# Replacements in an antibody against a Treponema thioredoxin family protein

The target is a thioredoxin family protein from Treponema.

Target sequence: MEIKSIKILGRDGCRNCSTMFQNTMDILAEKNIACDCQHVTDLQQIMAYGVMSLPGLVINDKVVSYGKILSKADIEKFIEVN

Starting antibody Fv, numbered sequentially along each chain: VH: QVQLQESGPGLVKPSQTLSLTCSFSGFSLSTDDVAVGWIRQPSGKGLEWLAHILWNDDKIYNPSLKSRLTISKDTSKNQVSLKITSVTAADTAVYFCARTKQLYYAADSWGQGTLVTVSS VL: DIQMTQSTSSLSASVGDRVTITCRASQSIGDNLNWYQQKPGKAVKLLIYWEDKLQSGVPSRFSGSGSGTDYTLTISSLQQEDFATYFCQQALSPPWTFGQGTKLEIK

The two are predicted to dock like this:
């Protein structure tokens, strides 16, 4: 499994998005994965992924979830299968 | 200035199809940052969302009503239409159309509403 | 479906009062919470979107907040024109569901 990028899609100031971002960073550190991780807040960039609602999780430029509040365990599972 | 206005039949008999039209101005449903939706309110009751249609013609329906609903748009006329088949007295309500900002589904401009009564 | 509950169906208050209206989601919805004002004979008006963002043209006496699954609309100093019914609405996943409304009556 080679993960090169992870993006959290959500508005600026979204606390659930900040939590998801921090959980993602913690998982990457725990698993010793070198990966670019961003919180994308620009609406035009978000819409380019084709999501119908927020927050979104994007791994290697593929949307793996949107419209769900993901736990750390949820994010970890997405990372493990991608 | 954004304006929306609903039009409908006023009175519909049970088992018939209810047809509603939303005419709007001040925006275009061909932009990629808005949608138009339908919400209804039975007398003295809460609001129930029915459907949305997006600029790209994607459609979202309330699952409890999906089999009876059809939403469509005519962007050249700035109109959105909703059809509800097999109506009953439970479909008696004020029907609103509204513009929503994409992704947060907040209805930031509403029509005044049109009353539809289902009665024999 | 995500249920939105406004446990108070009506409230009475005086001009100048600080008023809070509450809304509870049946599951986590994050900041996907909107507030609306409805007055008889007038179009419904969006007040707050994404939990705490003030819609353009809405007076700054209106504010929104949330903690867990509990959400609050606050009017810091009630005005005569604020007599209305207030609805919350979740925007996380369809169907986009509304609370049953809280009618604000001015003494």
């Amino acid at each position: 499994m080679e993960i090169k990028s992870i993006k959290i899609l959500g508005r600026d100031g979204c606390r659930n998005c900040s939590t998801m971002f921090q959980n993602t960073m913690d998982i990457l550190a725990e698993k010793n994965i070198a990966c670019d991780c961003q919180h994308v807040t620009d609406l035009q960039q978000i819409m380019a992924y084709g999501v119908m609602s927020l927050p979104g999780l994007v791994i290697n430029d593929k949307v793996v979830s949107y419209g769900k509040i993901l736990s750390k365990a949820d994010i970890e599972k997405f990372i493990e299968v991608n | 200035q954004v304006q929306l206005q609903e039009s409908g039949p006023g009175l519909v008999k049970p088992s018939q199809t209810l047809s509603l039209t939303c005419s709007f101005s001040g925006f275009s449903l061909s932009t990629d940052d808005v949608a138009v939706g339908w919400i209804r309110q039975p007398s003295g009751k809460g609001l129930e969302w029915l459907a949305h249609i997006l600029w790209n013609d994607d459609k979202i329906y309330n699952p409890s009503l999906k089999s009876r609903l059809t939403i469509s748009k005519d962007t050249s006329k700035n109109q959105v239409s909703l059809k509800i088949t097999s109506v009953t007295a439970a479909d008696t309500a004020v029907y609103f159309c509204a513009r929503t900002k994409q992704l947060y589904y907040a209805a930031d401009s509403w029509g005044q509403g049109t009353l539809v009564t289902v009665s024999s | 479906d995500i249920q939105m509950t406004q446990s108070t169906s009506s409230l009475s208050a005086s001009v100048g009062d600080r008023v809070t209206i509450t809304c509870r989601a049946s599951q986590s919805i994050g900041d996907n919470l909107n507030w609306y004002q409805q007055k008889p004979g007038k179009a419904v008006k969006l007040l707050i979107y994404w939990e705490d963002k003030l819609q353009s043209g809405v007076p700054s006496r209106f504010s929104g907040s949330g903690s867990g699954t509990d959400y609050t609309l606050t009017i810091s100093s009630l005005q005569q024109e604020d007599f209305a019914t207030y609805f919350c609405q979740q925007a996380l996943s369809p169907p986009w569901t509304f609370g049953q409304g809280t009618k604000l009556e001015i003494k």

All structures and binding effects here are computed rather than measured, and they may be mistaken.

## Heavy D32S

Heavy Asp32, in CDR-H1, has no steady contact with the target. With serine in its place, the design ranks about the same, so the starting antibody remains the incumbent, the best design so far. Heavy Ser32 only grazes target Met47, which suggests that removing this charge alone matters little.

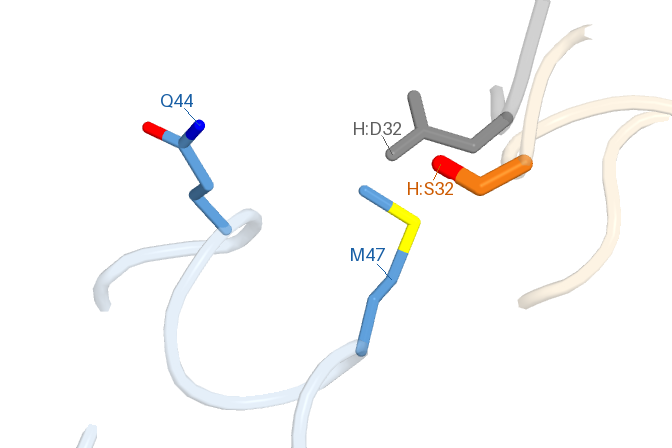
Heavy D32S near target Gln44 and Met47, with the old side chain gray, the new one orange and target residues blue. Each close-up shows one of several predicted models, with close polar atoms joined by dashes; only those that persist from model to model count as bonds in the text.

## Heavy L103F and light W50L

Phenylalanine replaces heavy Leu103, which lies against target Leu43, Met47, Met52 and Leu54, and leucine replaces light Trp50, which rests on target Arg11 and Leu54. The design ranks lower than the incumbent. Its complex cannot be modelled with confidence, so crowding by the new ring and loss of the broad tryptophan face are only possible explanations.

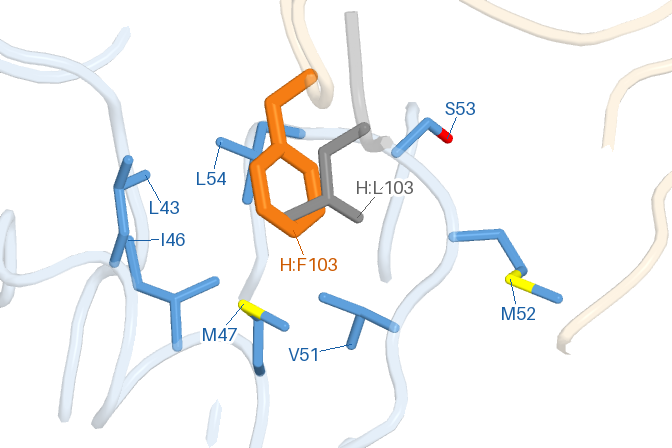
Heavy L103F among target Leu43, Met47, Met52 and Leu54.

## Heavy D32F, heavy Y105S and light G30S

These replacements affect heavy Asp32, which lacks a steady partner, heavy Tyr105, which hydrogen-bonds to the backbone of target Met52, and light Gly30, which brushes target Asn16 and Ile69. Together they are predicted to be harmful. No reliable binding arrangement emerges to show which is responsible.

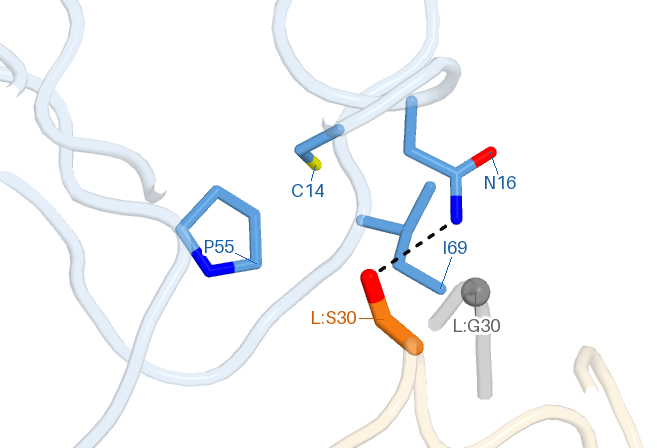
Light G30S beside target Cys14, Asn16, Pro55 and Ile69.

## Heavy D32T, heavy L54I and light D31I

Heavy Asp32 now becomes threonine. Isoleucines replace heavy Leu54, which contacts target Met52, and light Asp31, which forms a salt bridge with target Arg11. The combination is expected to reduce affinity, and its geometry is uncertain. Isoleucine cannot pair with arginine's charge, a plausible cost, though the other replacements may contribute.

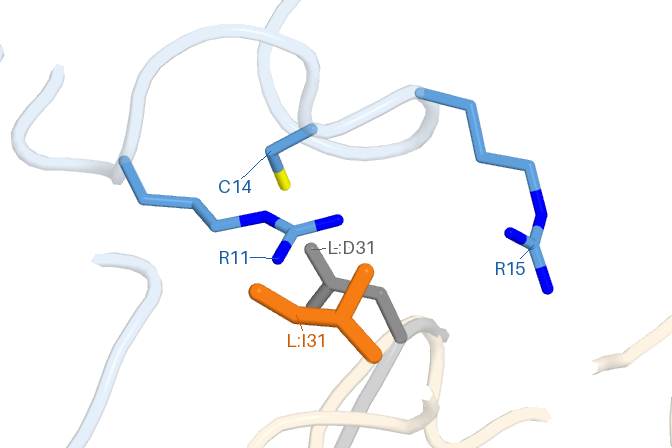
Light D31I with target Arg11, Cys14 and Arg15.

## Heavy D32S and heavy D33G

Serine again replaces heavy Asp32, while glycine replaces heavy Asp33, which just reaches target Met47. This design is superior by the score and becomes the incumbent, carrying both replacements forward.

Both new residues only skim target Met47, and light Leu92 loses its backbone hydrogen bond to target Ser53, so the contacts do not explain the gain. Since D32S alone is harmless, D33G probably matters, by itself or with the serine. Less charge beside a methionine, or a more flexible loop, could help.

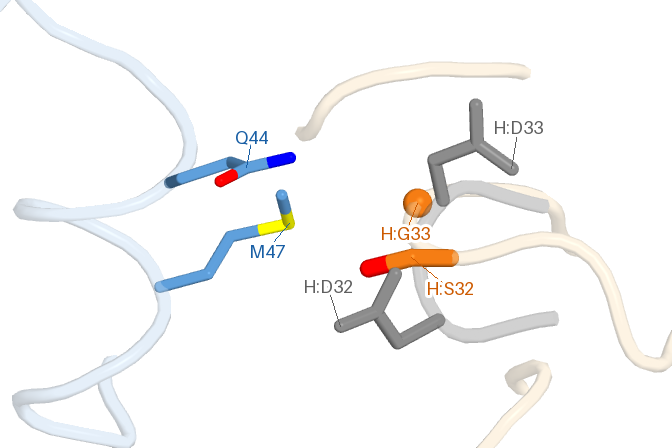
Heavy D33G and D32S near target Gln44 and Met47.

## Light G30H

Histidine replaces light Gly30, in faint contact with target Asn16 and Ile69. The antibody is predicted to bind much more weakly and has no dependable placement on the target. Glycine needs little room and allows unusual backbone angles, and CDR-L1 may rely on either property.

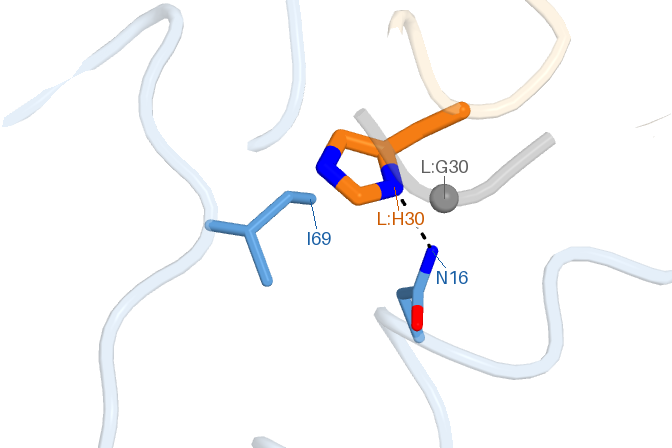
Light G30H beside target Asn16 and Ile69.

## Heavy L103I, light D31E and light W50L

In the incumbent, heavy Leu103 contacts target Met47, Met52 and Leu54, while target Arg11 pairs with light Asp31 and leans on light Trp50. Changing the three antibody residues to isoleucine, glutamate and leucine gives a design that ranks far lower. The complex is too uncertain to assign blame. Even the conservative replacements alter shape: isoleucine branches nearer the backbone, and glutamate holds its charge farther out.

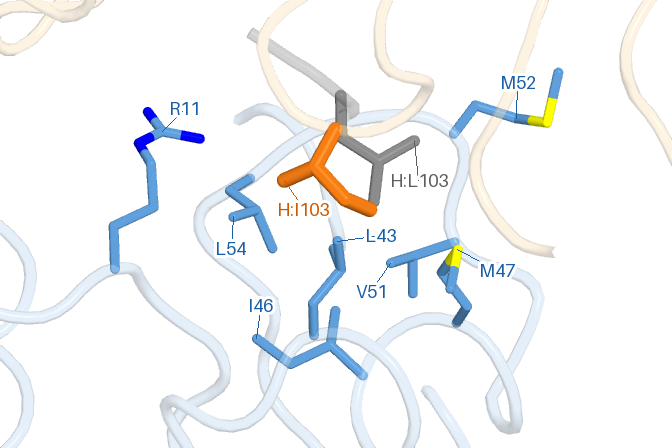
Heavy L103I with target residues including Met47, Met52 and Leu54.

## Light S93Y

Light Ser93, in CDR-L3, lightly touches target Gly67. Tyrosine here is predicted to be very harmful. No trustworthy complex results, but the ring may be too large for a spot so near the target's backbone.

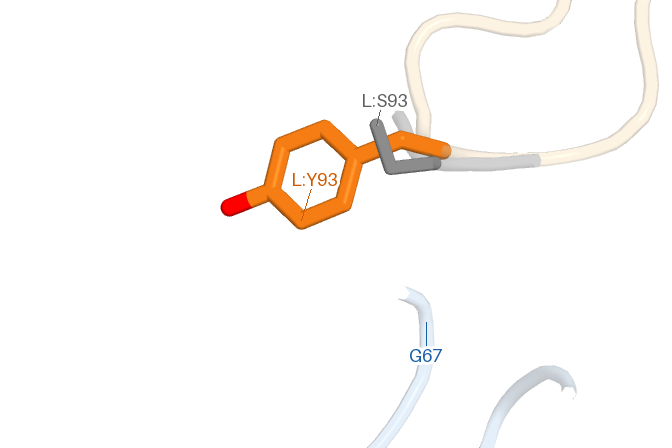
Light S93Y next to target Gly67.

## Heavy S32P, heavy W55Y and light L92P

Prolines replace heavy Ser32, which grazes target Met47, and light Leu92, which covers target Gly67, Lys68 and Ile69. Tyrosine replaces heavy Trp55, which rests on target Met47. The design is far inferior by the score, with no settled binding geometry. Proline's rigid backbone could distort either loop, and the smaller aromatic ring could cover the methionine less well.

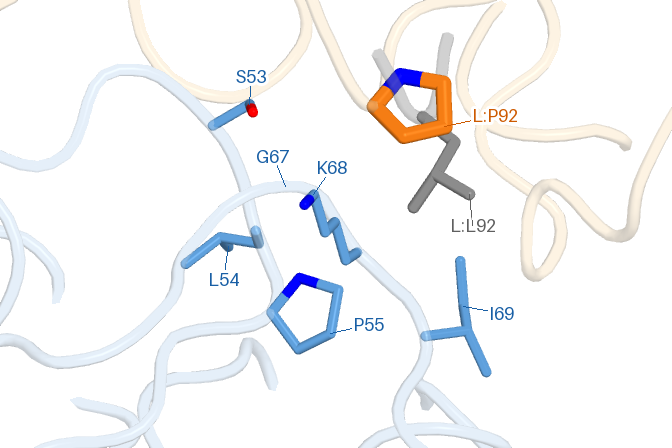
Light L92P facing target Ser53, Gly67, Lys68 and Ile69.

## Light S28W and light D52Y

Aromatic residues replace light Ser28, which brushes target Ile69, and light Asp52, which has no steady contact in the incumbent. The pair is expected to reduce affinity sharply. The new contacts cannot be trusted, and the sparse old ones do not explain the loss.

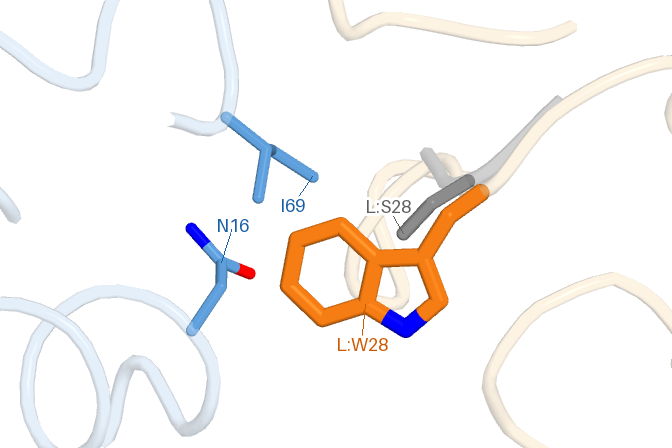
Light S28W near target Asn16 and Ile69, with the variant laid onto the earlier design's pose.

## Heavy Y105S

Serine replaces heavy Tyr105, which hydrogen-bonds to the backbone of target Met52. Alone, this replacement is predicted to be harmless, and the incumbent stays. Heavy Ser105 scarcely reaches target Met52 and Ser53, but light Leu92 regains its backbone hydrogen bond to target Ser53, perhaps offsetting the lost bond.

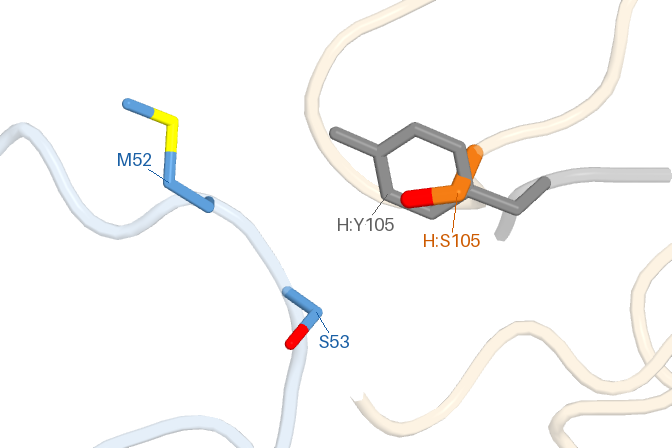
Heavy Y105S beside target Met52 and Ser53.

## Heavy D58K, heavy Y105S and heavy A106P

Lysine replaces heavy Asp58, which lies against target Met52. Serine again replaces heavy Tyr105, bonded to that methionine's backbone, and proline replaces heavy Ala106, which has no steady contact. The design is predicted to bind more tightly, and all three replacements pass into the new incumbent.

Heavy Lys58 keeps the contact with target Met52 and hydrogen-bonds to the backbone of target Gly50, a good use of a long hydrocarbon stem with an amine tip. In CDR-H3, heavy Leu103 leaves target Leu54, while heavy Tyr104 gains contacts with target Leu43 and Ile46 and a hydrogen bond to the backbone of target Val51. Proline may favor this loop shape, but its effect cannot be separated from the lysine's.

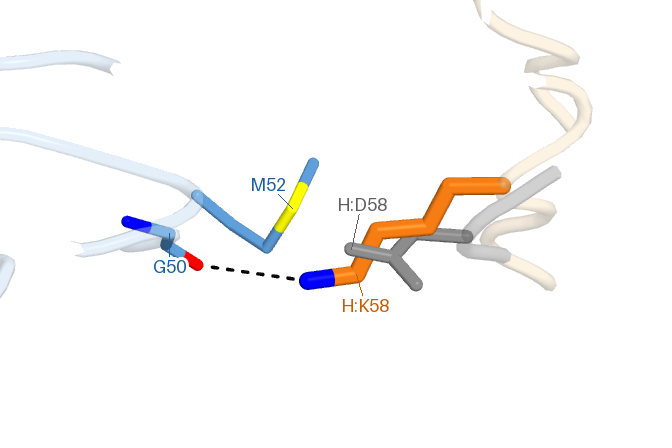
Heavy D58K with target Gly50 and Met52.

## Light I29W and light G30L

Light Ile29 and Gly30 both skim target Ile69, and the glycine also grazes target Asn16. With tryptophan and leucine in their places, the design ranks lower. Light Trp29 lies against target Arg15 and bonds through its backbone to target Asn16, while light Leu30 finds no steady partner.

Despite other added contacts, light Asp31 trades its salt bridge with target Arg11 for a backbone hydrogen bond, and light Leu92 loses its bond to target Ser53. The added bulk seems to displace better interactions than it creates.

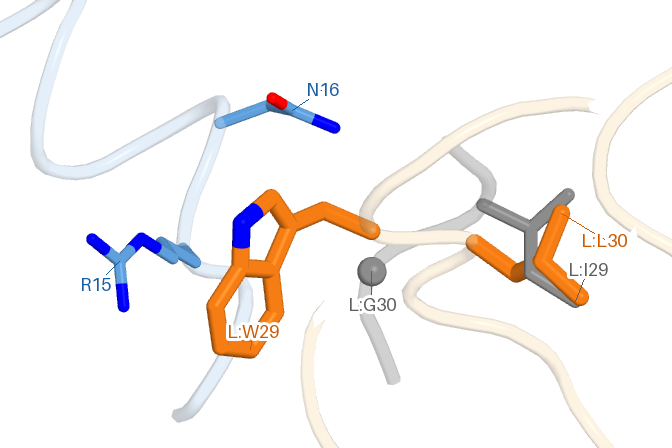
Light I29W and G30L near target Arg15 and Asn16, with the old binder laid onto the new pose.

## Heavy L103T and heavy Y104N

Threonine replaces heavy Leu103, which contacts target Met47. Asparagine replaces heavy Tyr104, which nestles among target Leu43, Ile46 and Val51 through Leu54 and bonds to the valine's backbone. Predicted affinity falls steeply.

Both new residues touch target Ser53, and heavy Asn104 also contacts target Leu54 and bonds to its backbone. Light Leu92 loses its bond to target Ser53. The likely problem is that two small polar side chains leave much of a hydrophobic patch uncovered.

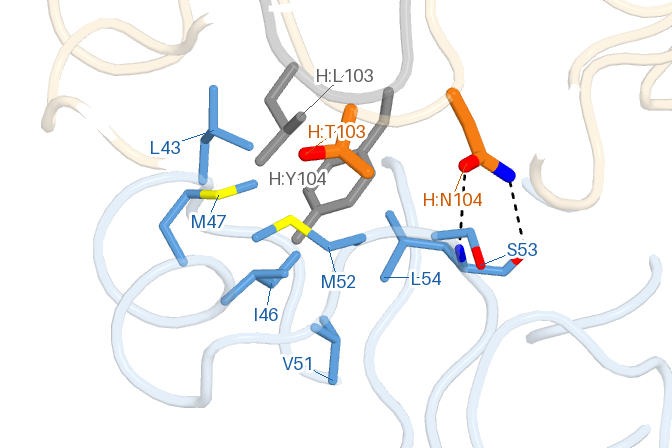
Heavy Y104N and L103T with target Leu43, Ile46, Met47 and Val51 through Leu54.

## Heavy L103W

Tryptophan replaces heavy Leu103, which rests on target Met47. The design is about level with the incumbent and is not carried forward. Heavy Trp103 spreads over target Ile46, Met47, Val51, Met52 and Leu54, and light Asp52 gains a salt bridge with target Arg15. However, heavy Gln102 and Tyr104 leave target Leu43, and heavy Lys58 comes off target Met52. A large ring appears to fit here, with gains and losses roughly cancelling.

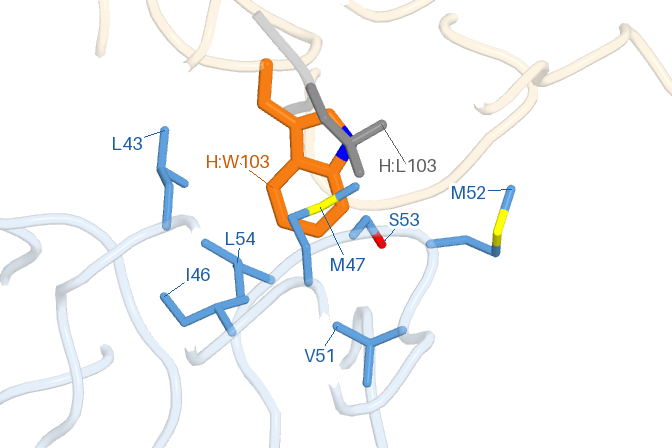
Heavy L103W among target Ile46, Met47, Val51, Met52 and Leu54.

## Heavy L54M, light S28F and light L92N

These replacements affect heavy Leu54, against target Met52, light Ser28, just reaching target Ile69, and light Leu92, which covers target Gly67 and Ile69 and bonds through its backbone to target Ser53. They are predicted to be strongly harmful. A polar asparagine may suit target Ile69 poorly, but without a reliable complex the cause stays open.

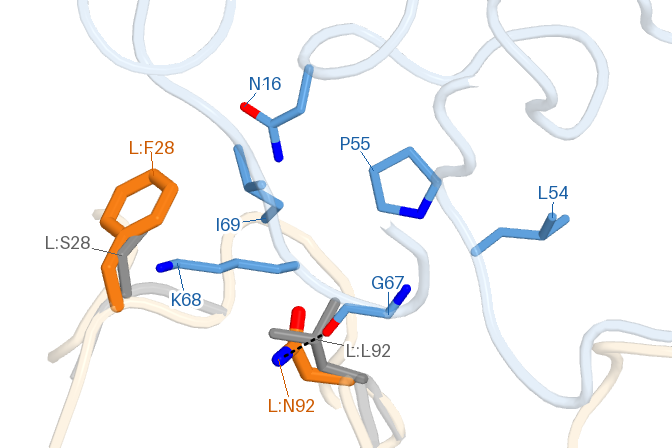
Light L92N and S28F with target Asn16, Gly67, Lys68 and Ile69.

## Light E51D and light L92F

Aspartate replaces light Glu51, which forms a salt bridge with target Arg15, and phenylalanine replaces light Leu92, the partner of target Ser53, Gly67 and Ile69. By the score, this design is far inferior.

Light Asp51 keeps the salt bridge, light Phe92 covers target Gly67 through Ile69, and polar contacts appear elsewhere. Yet the backbone bond to target Ser53 disappears, and heavy Tyr104 no longer presses on target Val51. The ring may shift the antibody's seating, although the shorter acid could also contribute.

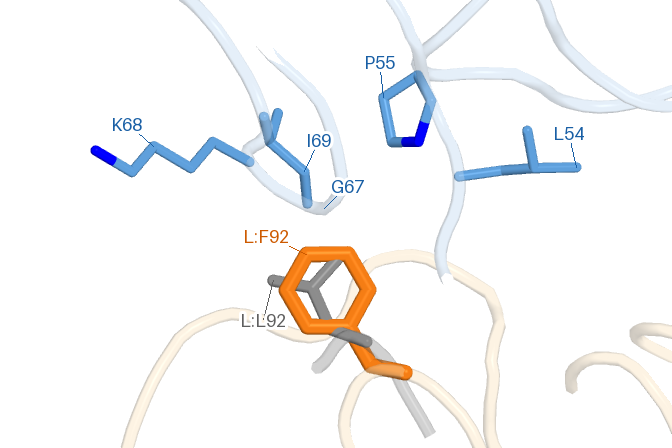
Light L92F beside target Gly67, Lys68 and Ile69.

## Heavy S105Y

Heavy Ser105, which has no steady target contact, returns to tyrosine. The replacement is expected to enhance affinity, and this design becomes the incumbent. Heavy Tyr105 only brushes target Leu43 and does not recover its bond to target Met52, but heavy Tyr104 gains contact with target Met47. The ring may therefore help by supporting its neighbor. Serine and tyrosine rank alike before heavy D58K and A106P, so the preference appears to depend on context.

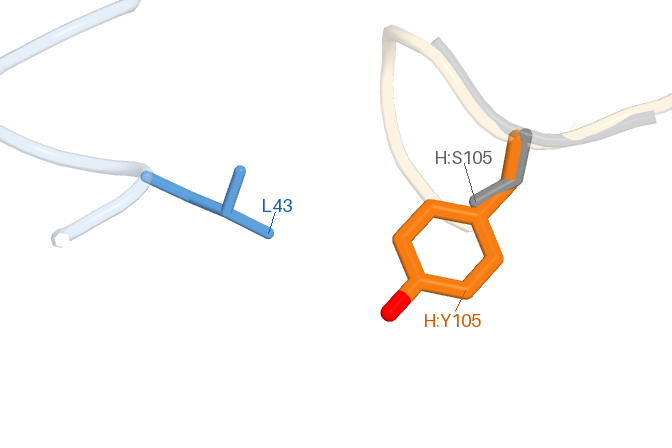
Heavy S105Y near target Leu43.

## Heavy D32S, D33G, D58K and A106P together

The best design overall carries these four replacements and an unchanged light chain. It ranks far higher than the start, and its interface is predicted with confidence.

Its sequence: VH: QVQLQESGPGLVKPSQTLSLTCSFSGFSLSTSGVAVGWIRQPSGKGLEWLAHILWNDKKIYNPSLKSRLTISKDTSKNQVSLKITSVTAADTAVYFCARTKQLYYPADSWGQGTLVTVSS VL: DIQMTQSTSSLSASVGDRVTITCRASQSIGDNLNWYQQKPGKAVKLLIYWEDKLQSGVPSRFSGSGSGTDYTLTISSLQQEDFATYFCQQALSPPWTFGQGTKLEIK

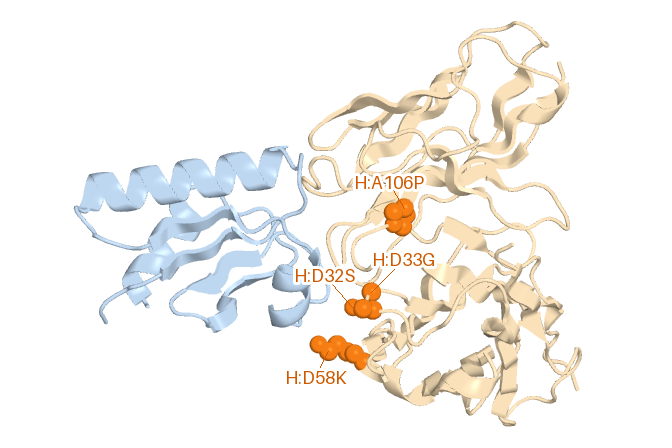
The whole final complex, with the target pale blue, the binder pale orange and side chains that differ from the start as orange spheres.

## What this target wants from a binder

The predictions favor broad cover of the hydrophobic patch around target Leu43, Ile46, Met47 and Met52. Heavy Tyr104 is central, combining an aromatic surface with a hydrogen bond to the backbone of target Val51. Heavy Leu103 and Trp55 cover target Met47, while heavy Leu54 and Ile60 meet target Met52. The preferred surroundings are small, uncharged residues at heavy 32 and 33, lysine at heavy 58 reaching the backbone of target Gly50, and tyrosine and proline at heavy 105 and 106. Of these supporting residues, only the tyrosine shows a benefit in isolation.

On the light chain, the favored design pairs Asp31 with target Arg11 and Glu51 with target Arg15, with light Asn32 and Trp50 also holding the first arginine. Light Leu92 supplies a moderately sized hydrophobic side chain against target Gly67 and Ile69.

The predictions argue most directly against bulky rings at light 30 and 93. Combined replacements also caution against small polar residues at heavy 103 and 104, changes to light Leu92, and disturbing the partners of target Arg11. Added contacts alone are a poor guide, because they can come at the cost of existing ones.